# Shaping a nanobody against LptC

The target was LptC from Bacteroidota, a periplasmic component of the transporter that exports lipopolysaccharide. The site lay across its beta strands and neighbouring loops, where a hydrophobic patch was bordered by charged and polar residues.

Target sequence: MNRHFKNITQCYTRILLPGFVFLTVLGTAACKNDPKEIDRLVSKSNMQQDIAHDVTIIFSKNGKARARLFATEFVRNEIAKPPFTDIKKGMKMEFFDDSLHVESTLTAKYARYYEKQGNILIRDSIVVVNKKGEKLQTQELVYNQGIKKFYTEKFVRITTTTQVMFGDGLEANEDFTWYEIKHPKGIIQVDKAELPD

Starting nanobody: QVKLEESGGGLVQAGGSLRLSCAASGRSISTFLMGWFRQTPGKERELVAAINGSGRSTHYADSVKGRFTISRDNAKSTVYLQMNSLKPEDTAVYYCAAFDLRTFLDYWGPGTQVTVSS

A model of the two together, with the target as the first chain:
């Protein structure tokens, strides 16, 4: 079990979100301190950051889980316009089929979630793996809730059991069961020795 | 744990030739998919050429087909780009990349400048 500041982490509310929209509630806990000391500490904390550790978020649609996010650190910035939440220490996202089996998995080092817009910017070491073992790698991926798609204009690489495909730009559906390279730039056959056993 | 270093860049007149080298150190790259990329200011990097681990499969961007040749010498842990019939449009920073398809770790060199004068 991960150890947080006990008093602080007990005050945080677990976040549940339908369709990549979630409400973050800033939670505080009463502590055994001088009231003036508490006011100063709370004011400092509220103005600087709202941090949660070892976070799990379930994204649901029509009462059914569609995705699950794991993040080591969640940093909310309520002062920014628009407000956002940063994930700077790695993330893993699982996307479910209708039977709640994992259809695909996304890992990355960084994400920024804009809760009011329902948009997610994902960056750095992005790897998506589907059930077929196909792998997508890119440097940036954007989810837009208005169109319910992932996309990038950046270089992409897709590795299959027989080939590597290169391109600029990609569009994908919400669970990565479908994707399209916008501007294909190359395809190369892979040797068996280059692939995992 | 793999370090890539490009060499062979420089200034050349249109119609000339250059040979770029990419030396790898740290680990064997014999199973890595290797590539050359180039970048001009204000644009994203673009794939120029790629070669699989054995050297049996290659790919070239349309803009360089027939002029550029990628090759590798796995015993020397080195990848080459022979650039012939150079054009001013080939002016860019050229990057060597190594793709480990087993671990999904990518390695990039610092780049070498190629400048083609008209």
């Amino acid at each position: 079990m991960n150890r947080h500041f006990k008093n602080i982490t007990q005050c945080y509310t677990r976040i549940l979100l339908p369709g990549f929209v979630f409400l973050t509630v800033l939670g505080t806990a009463a502590c055994k301190n001088d009231p003036k000391e508490i006011d100063r500490l709370v004011s400092k904390s509220n103005m600087q950051q709202d941090i949660a550790h070892d976070v799990t978020i379930i994204f649901s649609k029509n009462g059914k889980a569609r995705a699950r996010l794991f993040a080591t650190e969640f940093v909310r910035n309520e002062i920014a316009k628009p407000p956002f939440t940063d994930i700077k220490k790695g993330m893993k996202m699982e996307f479910f089929d209708d039977s709640l089996h994992v259809e695909s998995t996304l890992t990355a080092k960084y994400a920024r979630y804009y809760e009011k817009q329902g948009n997610i910017l994902i960056r750095d070491s992005i790897v998506v793996v589907n059930k077929k073992g196909e792998k997508l790698q890119t440097q940036e991926l954007v989810y837009n809730q208005g169109i319910k798609k992932f996309y990038t204009e950046k270089f992409v690489r897709i590795t299959t059991t027989t080939q590597v495909m290169f391109g600029d730009g990609l569009e994908a559906n919400e669970d990565f069961t479908w994707y399209e390279i916008k501007h294909p730039k190359g395809i190369i056959q892979v040797d068996k020795a280059e692939l995992p056993d | 744990q793999v370090k890539l270093e490009e060499s062979g860049g420089g200034l050349v007149q249109a119609g000339g030739s250059l040979r770029l080298s990419c030396a790898a150190s740290g680990r064997s790259i014999s199973t890595f998919l290797m590539g050359w990329f180039r970048q001009t200011p204000g644009k994203e990097r673009e794939l120029v050429a790629a070669i699989n681990g054995s050297g049996r499969s290659t790919h070239y961007a349309d803009s360089v087909k027939g002029r550029f040749t990628i090759s590798r010498d796995n015993a020397k842990s080195t990848v080459y780009l022979q650039m012939n019939s150079l054009k001013p449009e080939d002016t860019a920073v050229y990057y060597c990349a190594a793709f480990d398809l087993r671990t999904f770790l990518d390695y990039w060199g610092p780049g070498t400048q190629v400048t083609v004068s008209s």

Numbering is sequential along each chain and follows no antibody scheme. All structures and binding effects were computed rather than measured, and may be mistaken. Each step altered the current lead, meaning the best design so far.

## The central patch and its borders

The first step, Leu33Trp/Phe99Tyr in the nanobody's CDR1 and CDR3 loops, was predicted to diminish binding sharply. Leu33 had rested on the target's hydrophobic Val164, Phe166 and Ile188, and Phe99 on its Arg157. The variant could not be placed reliably. Tryptophan may have been too bulky for the patch, but this step alone could not separate the two changes.

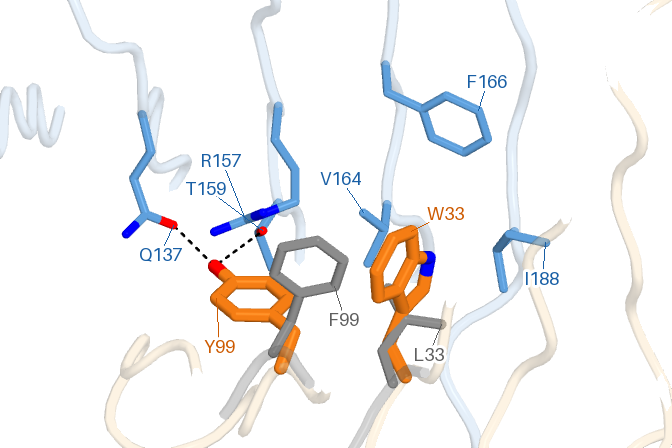
Leu33Trp/Phe99Tyr near target Arg157, Val164, Phe166 and Ile188, with old side chains gray, new ones orange and target residues blue. In every panel, a dashed line is a polar contact in that particular model; the text goes by what most predictions agree on, which may be fewer bonds.

Ser54Thr/Phe104Leu, in CDR2 and CDR3, left predicted binding about the same, so the starting design remained the current lead. Threonine kept serine's side-chain hydrogen bond to target Asp191 but lost the backbone one. Leucine, like phenylalanine, lay against target Lys135 and Gln137 and bonded to the latter through its backbone, suggesting that a ring was unnecessary there.

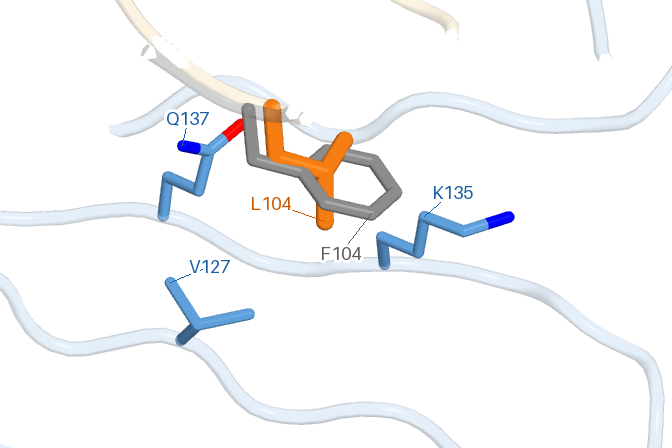
Phe104Leu beside target Val127, Lys135 and Gln137.

Ala50Pro/His59Trp, both in CDR2, was predicted to boost binding and became the current lead. Alanine had only grazed target Phe166 and Ile188, whereas proline settled against both. Tryptophan preserved histidine's hydrogen bond to the backbone of target Lys185 and its contact with Gly186, and added packing against Lys185. Fuller nonpolar coverage plausibly outweighed the loss of a salt bridge between nanobody Arg56 and target Asp191.

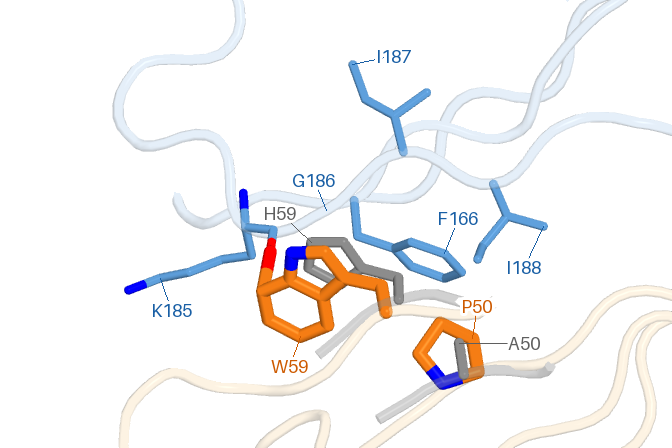
Ala50Pro/His59Trp with target Phe166, Lys185, Gly186 and Ile188.

With Pro50Ser/Ser57Asp/Trp59Phe in the same loop, predicted binding diminished greatly, and the variant was dropped. No dependable model of the complex emerged. In the current lead, Ser57 touched target Ile188 and Gln189 and hydrogen-bonded to the Gln189 backbone. A charge there, a polar serine against the hydrophobic patch, or the loss of tryptophan's hydrogen-bond donor could each have been costly.

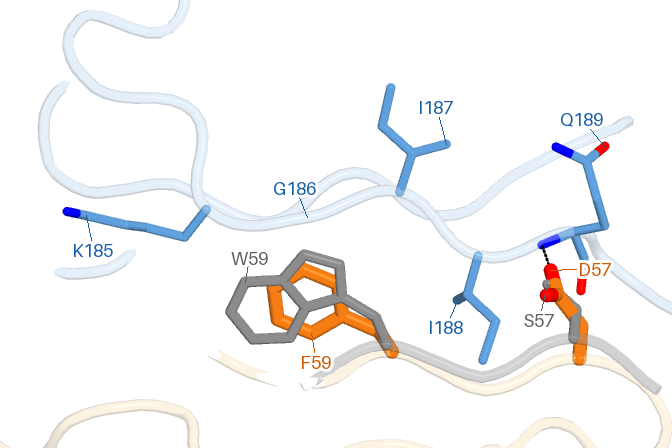
Ser57Asp and Trp59Phe along target residues Lys185 to Gln189.

## The target's tail and neighbouring strands

Arg102Gly in CDR3 made little difference to predicted binding and was not kept. Arginine had hydrogen-bonded to the backbone of target Ala193 and Leu195 and leaned on Leu195 and Pro196, while glycine merely brushed Glu194 and Pro196. These contacts with the target's tail apparently contributed little overall.

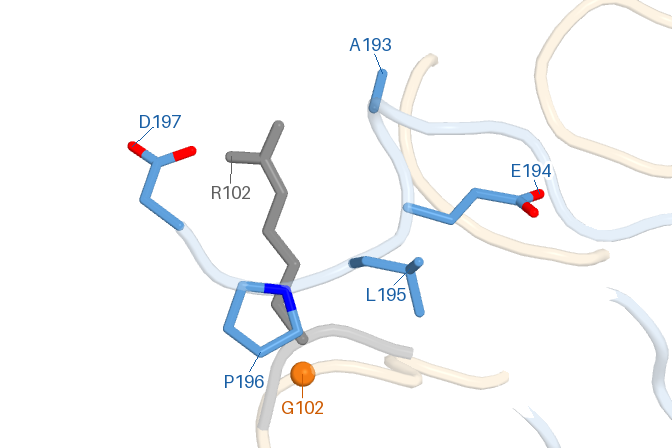
Arg102Gly beside target residues Ala193 to Asp197.

Next door, Leu101Arg was predicted to diminish binding, so leucine stayed. Arginine retained leucine's contacts with target Val190 and Glu194, reached Thr159 and Leu195, and bonded to the Glu194 backbone, although nanobody Arg102 lost its hold on Leu195. The new contacts may not have repaid the cost of bringing a charge among partly hydrophobic neighbours.

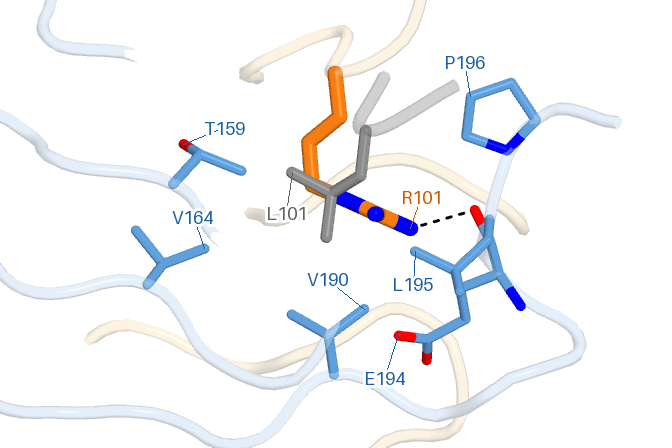
Leu101Arg among target Thr159, Val190, Glu194 and Leu195.

The CDR2 pair Pro50Phe/Trp59Ile left modelled binding essentially level, and the current lead stood. Phe50 touched target Phe166 but no longer Ile188. Ile59 gave up the hydrogen bond to target Lys185 and instead lay against Phe166, Gly186, Ile187 and Ile188. This looked like an alternative way of covering the same hydrophobic surface.

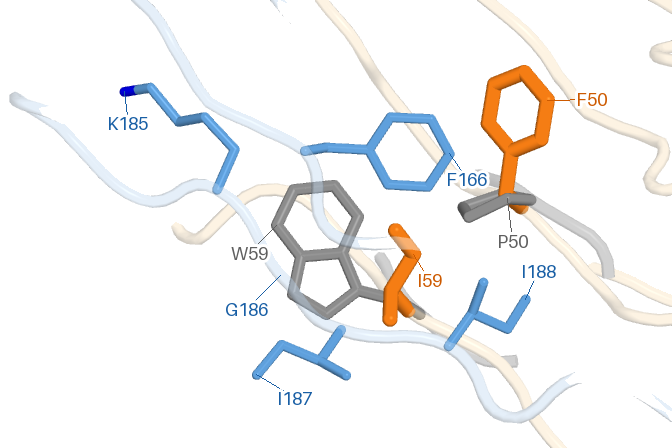
Pro50Phe/Trp59Ile with target Phe166 and Lys185 to Ile188.

On its own, Phe99Tyr in CDR3 was predicted to boost binding, and it was carried forward. The ring still lay on target Arg157 and now met Val164, while the residue gained hydrogen bonds to Gln137 and Thr159. The added hydroxyl probably satisfied polar partners that phenylalanine could not. In hindsight, this pointed to Leu33Trp as the likelier problem in the first step.

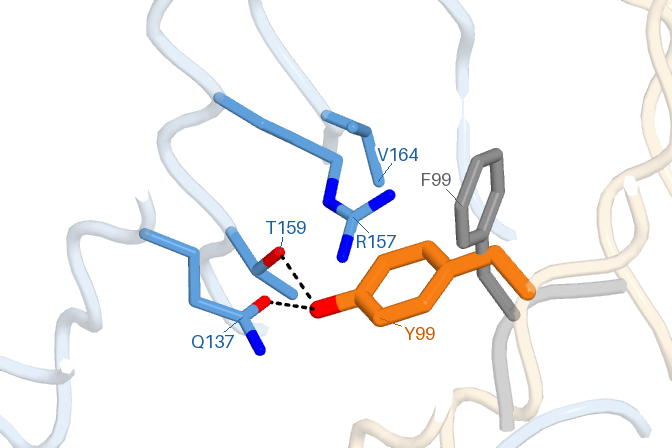
Phe99Tyr among target Gln137, Arg157, Thr159 and Val164.

Thr31Ile/Phe104Leu, in CDR1 and CDR3, gave a predicted boost to binding and became the current lead. Thr31 had rested on target Glu194, which isoleucine only skimmed. Leu104 kept the contact with target Lys135 and the bond to Gln137 but lost Thr159. Elsewhere, nanobody Gly53 gained a backbone hydrogen bond to target Asp191, and nanobody Leu101 reached target Thr159 and Val164. The changed residues' own contacts did not explain the gain, which may have come from these adjustments.

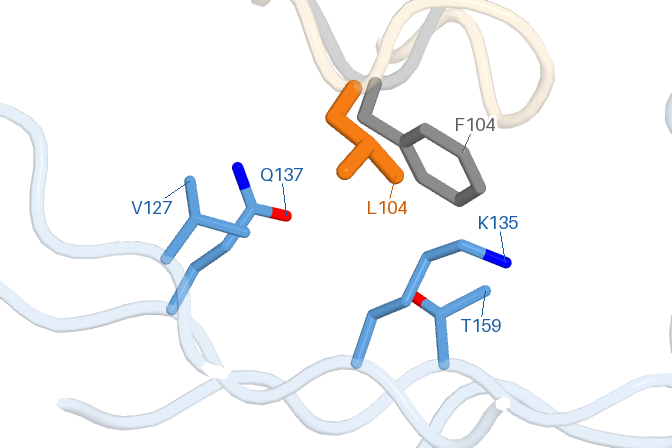
Phe104Leu near target Val127, Lys135, Gln137 and Thr159.

## Around the target's Asp191 and Arg157

Ser54Gly/Asp106Arg, in CDR2 and CDR3, was expected to diminish binding severely and was discarded. Glycine kept the backbone hydrogen bond to target Asp191 but had no hydroxyl to offer it. Asp106 had formed a salt bridge with target Arg157, and arginine put a positive charge there instead. Turning attraction into repulsion was a likely cause, though the missing hydroxyl may have added to it.

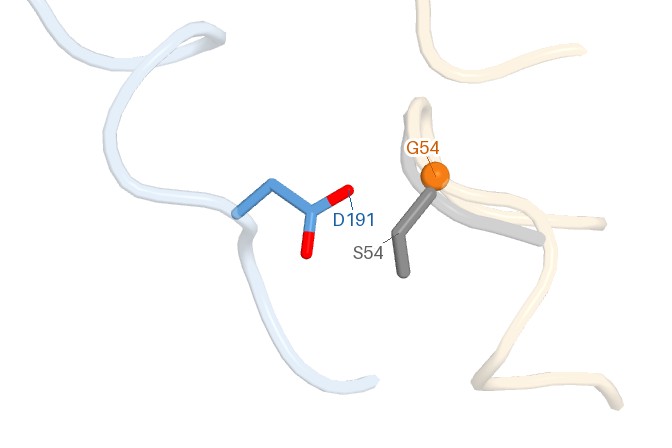
Ser54Gly beside target Asp191.

For Phe32His/Ser57Pro, in CDR1 and CDR2, the prediction was greatly diminished binding, and the current lead was retained. The variant's position on the target was too uncertain to interpret. Phe32 had made only glancing contact with target Glu194, whereas Ser57 had bonded to the backbone of target Gln189. Proline lacks both a hydroxyl and a backbone hydrogen-bond donor, so it may have broken that link or distorted the loop.

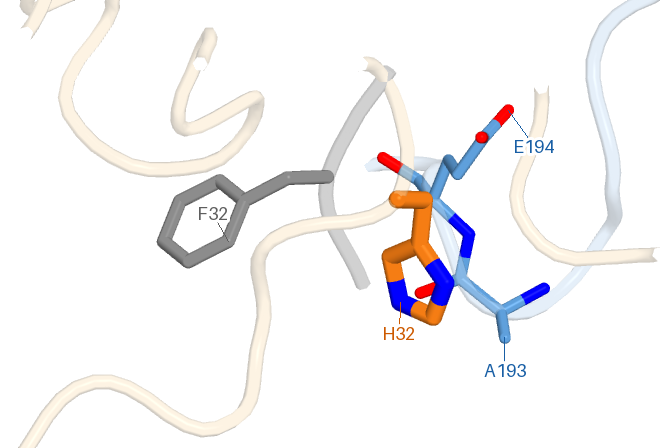
Phe32His near target Ala193 and Glu194, with the variant laid onto the earlier design's pose.

Leu33Ile/Gly53Gln/Leu105Glu, one change in each CDR, was predicted to boost binding, and all three were adopted. Ile33 stayed on target Ile188 but left Val164. Gln53 kept glycine's backbone bond to target Asp191 and lost the one to Glu194, while also lying against Asp191 and bonding to its backbone. Nanobody position 105 had no lasting target contact before or after. A closer grip on Asp191 was a plausible explanation, but no change was tested alone.

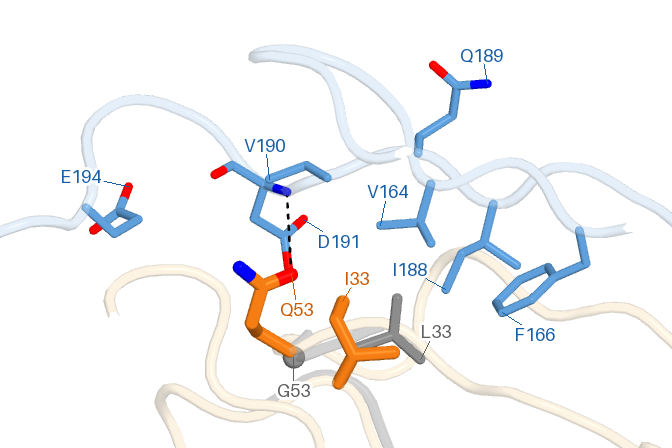
Leu33Ile and Gly53Gln with target Val164, Ile188, Asp191 and Glu194.

Predicted binding diminished steeply with Ile33Val/Gly53's successor exchanged as Gln53Phe, and the pair was rejected. Val33 touched target Val164 and Ile188, while Phe53 turned from target Asp191 to Val190 and Leu195. Nanobody Ser54 lost its hydrogen bonds to Asp191, and Arg56, whose salt bridge to Asp191 had returned in the current lead, switched to target Glu194. New hydrophobic contacts seemingly could not replace that polar network.

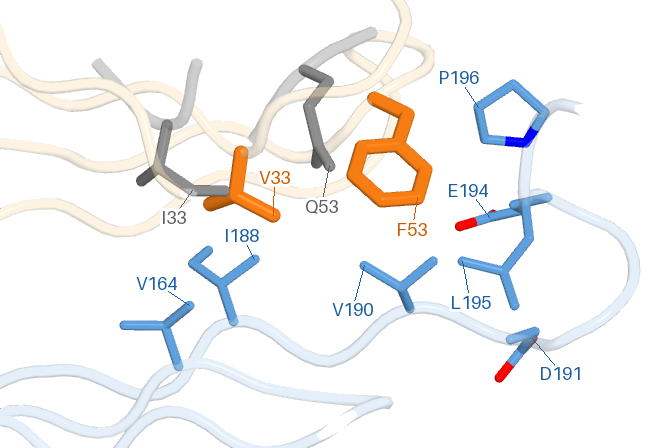
Ile33Val/Gln53Phe among target Val164, Ile188, Val190, Asp191 and Leu195.

Ser54Thr/Tyr99Leu was predicted to diminish binding heavily and was set aside. Thr54 still bonded to target Asp191, although the backbone bonds from nanobody positions 53 and 54 disappeared. Leu99 remained on target Arg157 but lost Val164 and the hydrogen bonds to Gln137 and Thr159. Because Ser54Thr had been tolerated in an earlier pairing, removing the tyrosine was the more probable cause.

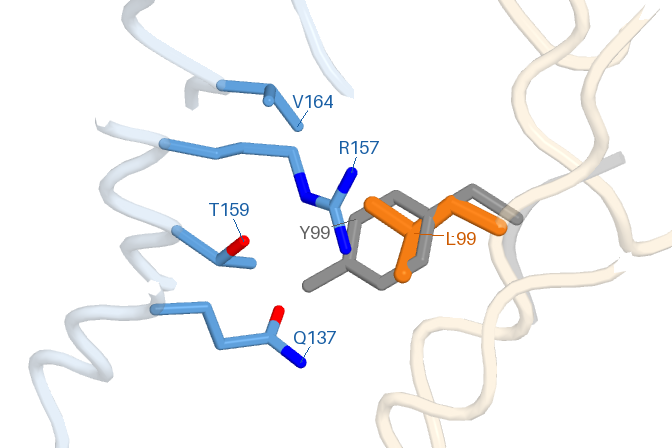
Tyr99Leu among target Gln137, Arg157, Thr159 and Val164.

Gln53Leu/Arg56Leu/Ser57Phe, all in CDR2, strongly diminished predicted binding and was not adopted. The nanobody shifted on the target, with Leu53 grazing target Glu78, Phe57 meeting target Gln49, and Leu56 finding no stable partner. Their former bonds to Asp191 and Gln189 vanished, as did those of nanobody Ser54. The polar residues had probably helped fix the binding orientation.

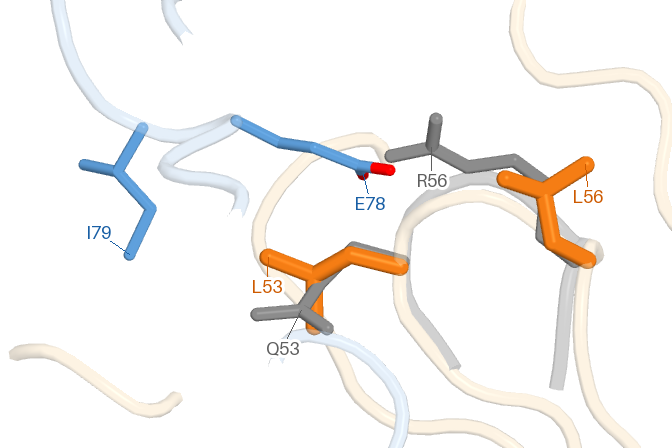
Gln53Leu and Arg56Leu near target Glu78 and Ile79, with the old nanobody laid onto the new pose.

## The whole interface

The best design carried Thr31Ile/Leu33Ile/Ala50Pro/Gly53Gln/His59Trp/Phe99Tyr/Phe104Leu/Leu105Glu. Together these changes were predicted to boost binding greatly over the start, and the interface was modelled with confidence.

Its sequence: QVKLEESGGGLVQAGGSLRLSCAASGRSISIFIMGWFRQTPGKERELVAPINQSGRSTWYADSVKGRFTISRDNAKSTVYLQMNSLKPEDTAVYYCAAYDLRTLEDYWGPGTQVTVSS

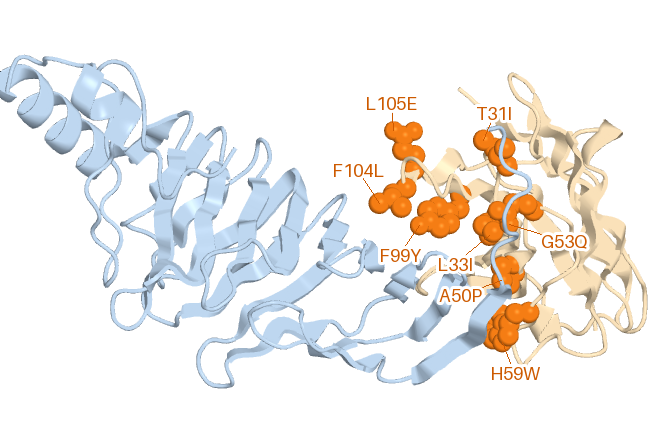
The whole final complex, with the target pale blue, the nanobody pale orange and side chains that differ from the start as orange spheres.

The predictions favored a hydrophobic centre held in place by specific polar contacts. Over target Phe166, Ile188 and the adjoining strand, they favored a medium aliphatic side chain at nanobody position 33 and a nonpolar pair at 50 and 59, with proline and tryptophan doing about as well as phenylalanine and isoleucine. Framework Phe37 and Leu47 covered target Phe155, and framework Glu44 paired with target Lys154, though none was varied.

Around target Asp191 and Gln189, the models preferred a polar CDR2, comprising Asn52, Gln53, Ser54, Arg56 and Ser57. In CDR3 they favored tyrosine at 99 for its ring and hydroxyl, leucine over arginine at 101, and an acid at 106 facing target Arg157. Leucine sufficed at 104, and the side chain at 102 appeared dispensable.

The predictions argued against tryptophan at nanobody position 33, hydrophobic replacements around target Asp191, removing Ser57, and positive charge at 101 or 106. Apart from the one at 101, these warnings came from combined changes, so each remained an inference about the individual position.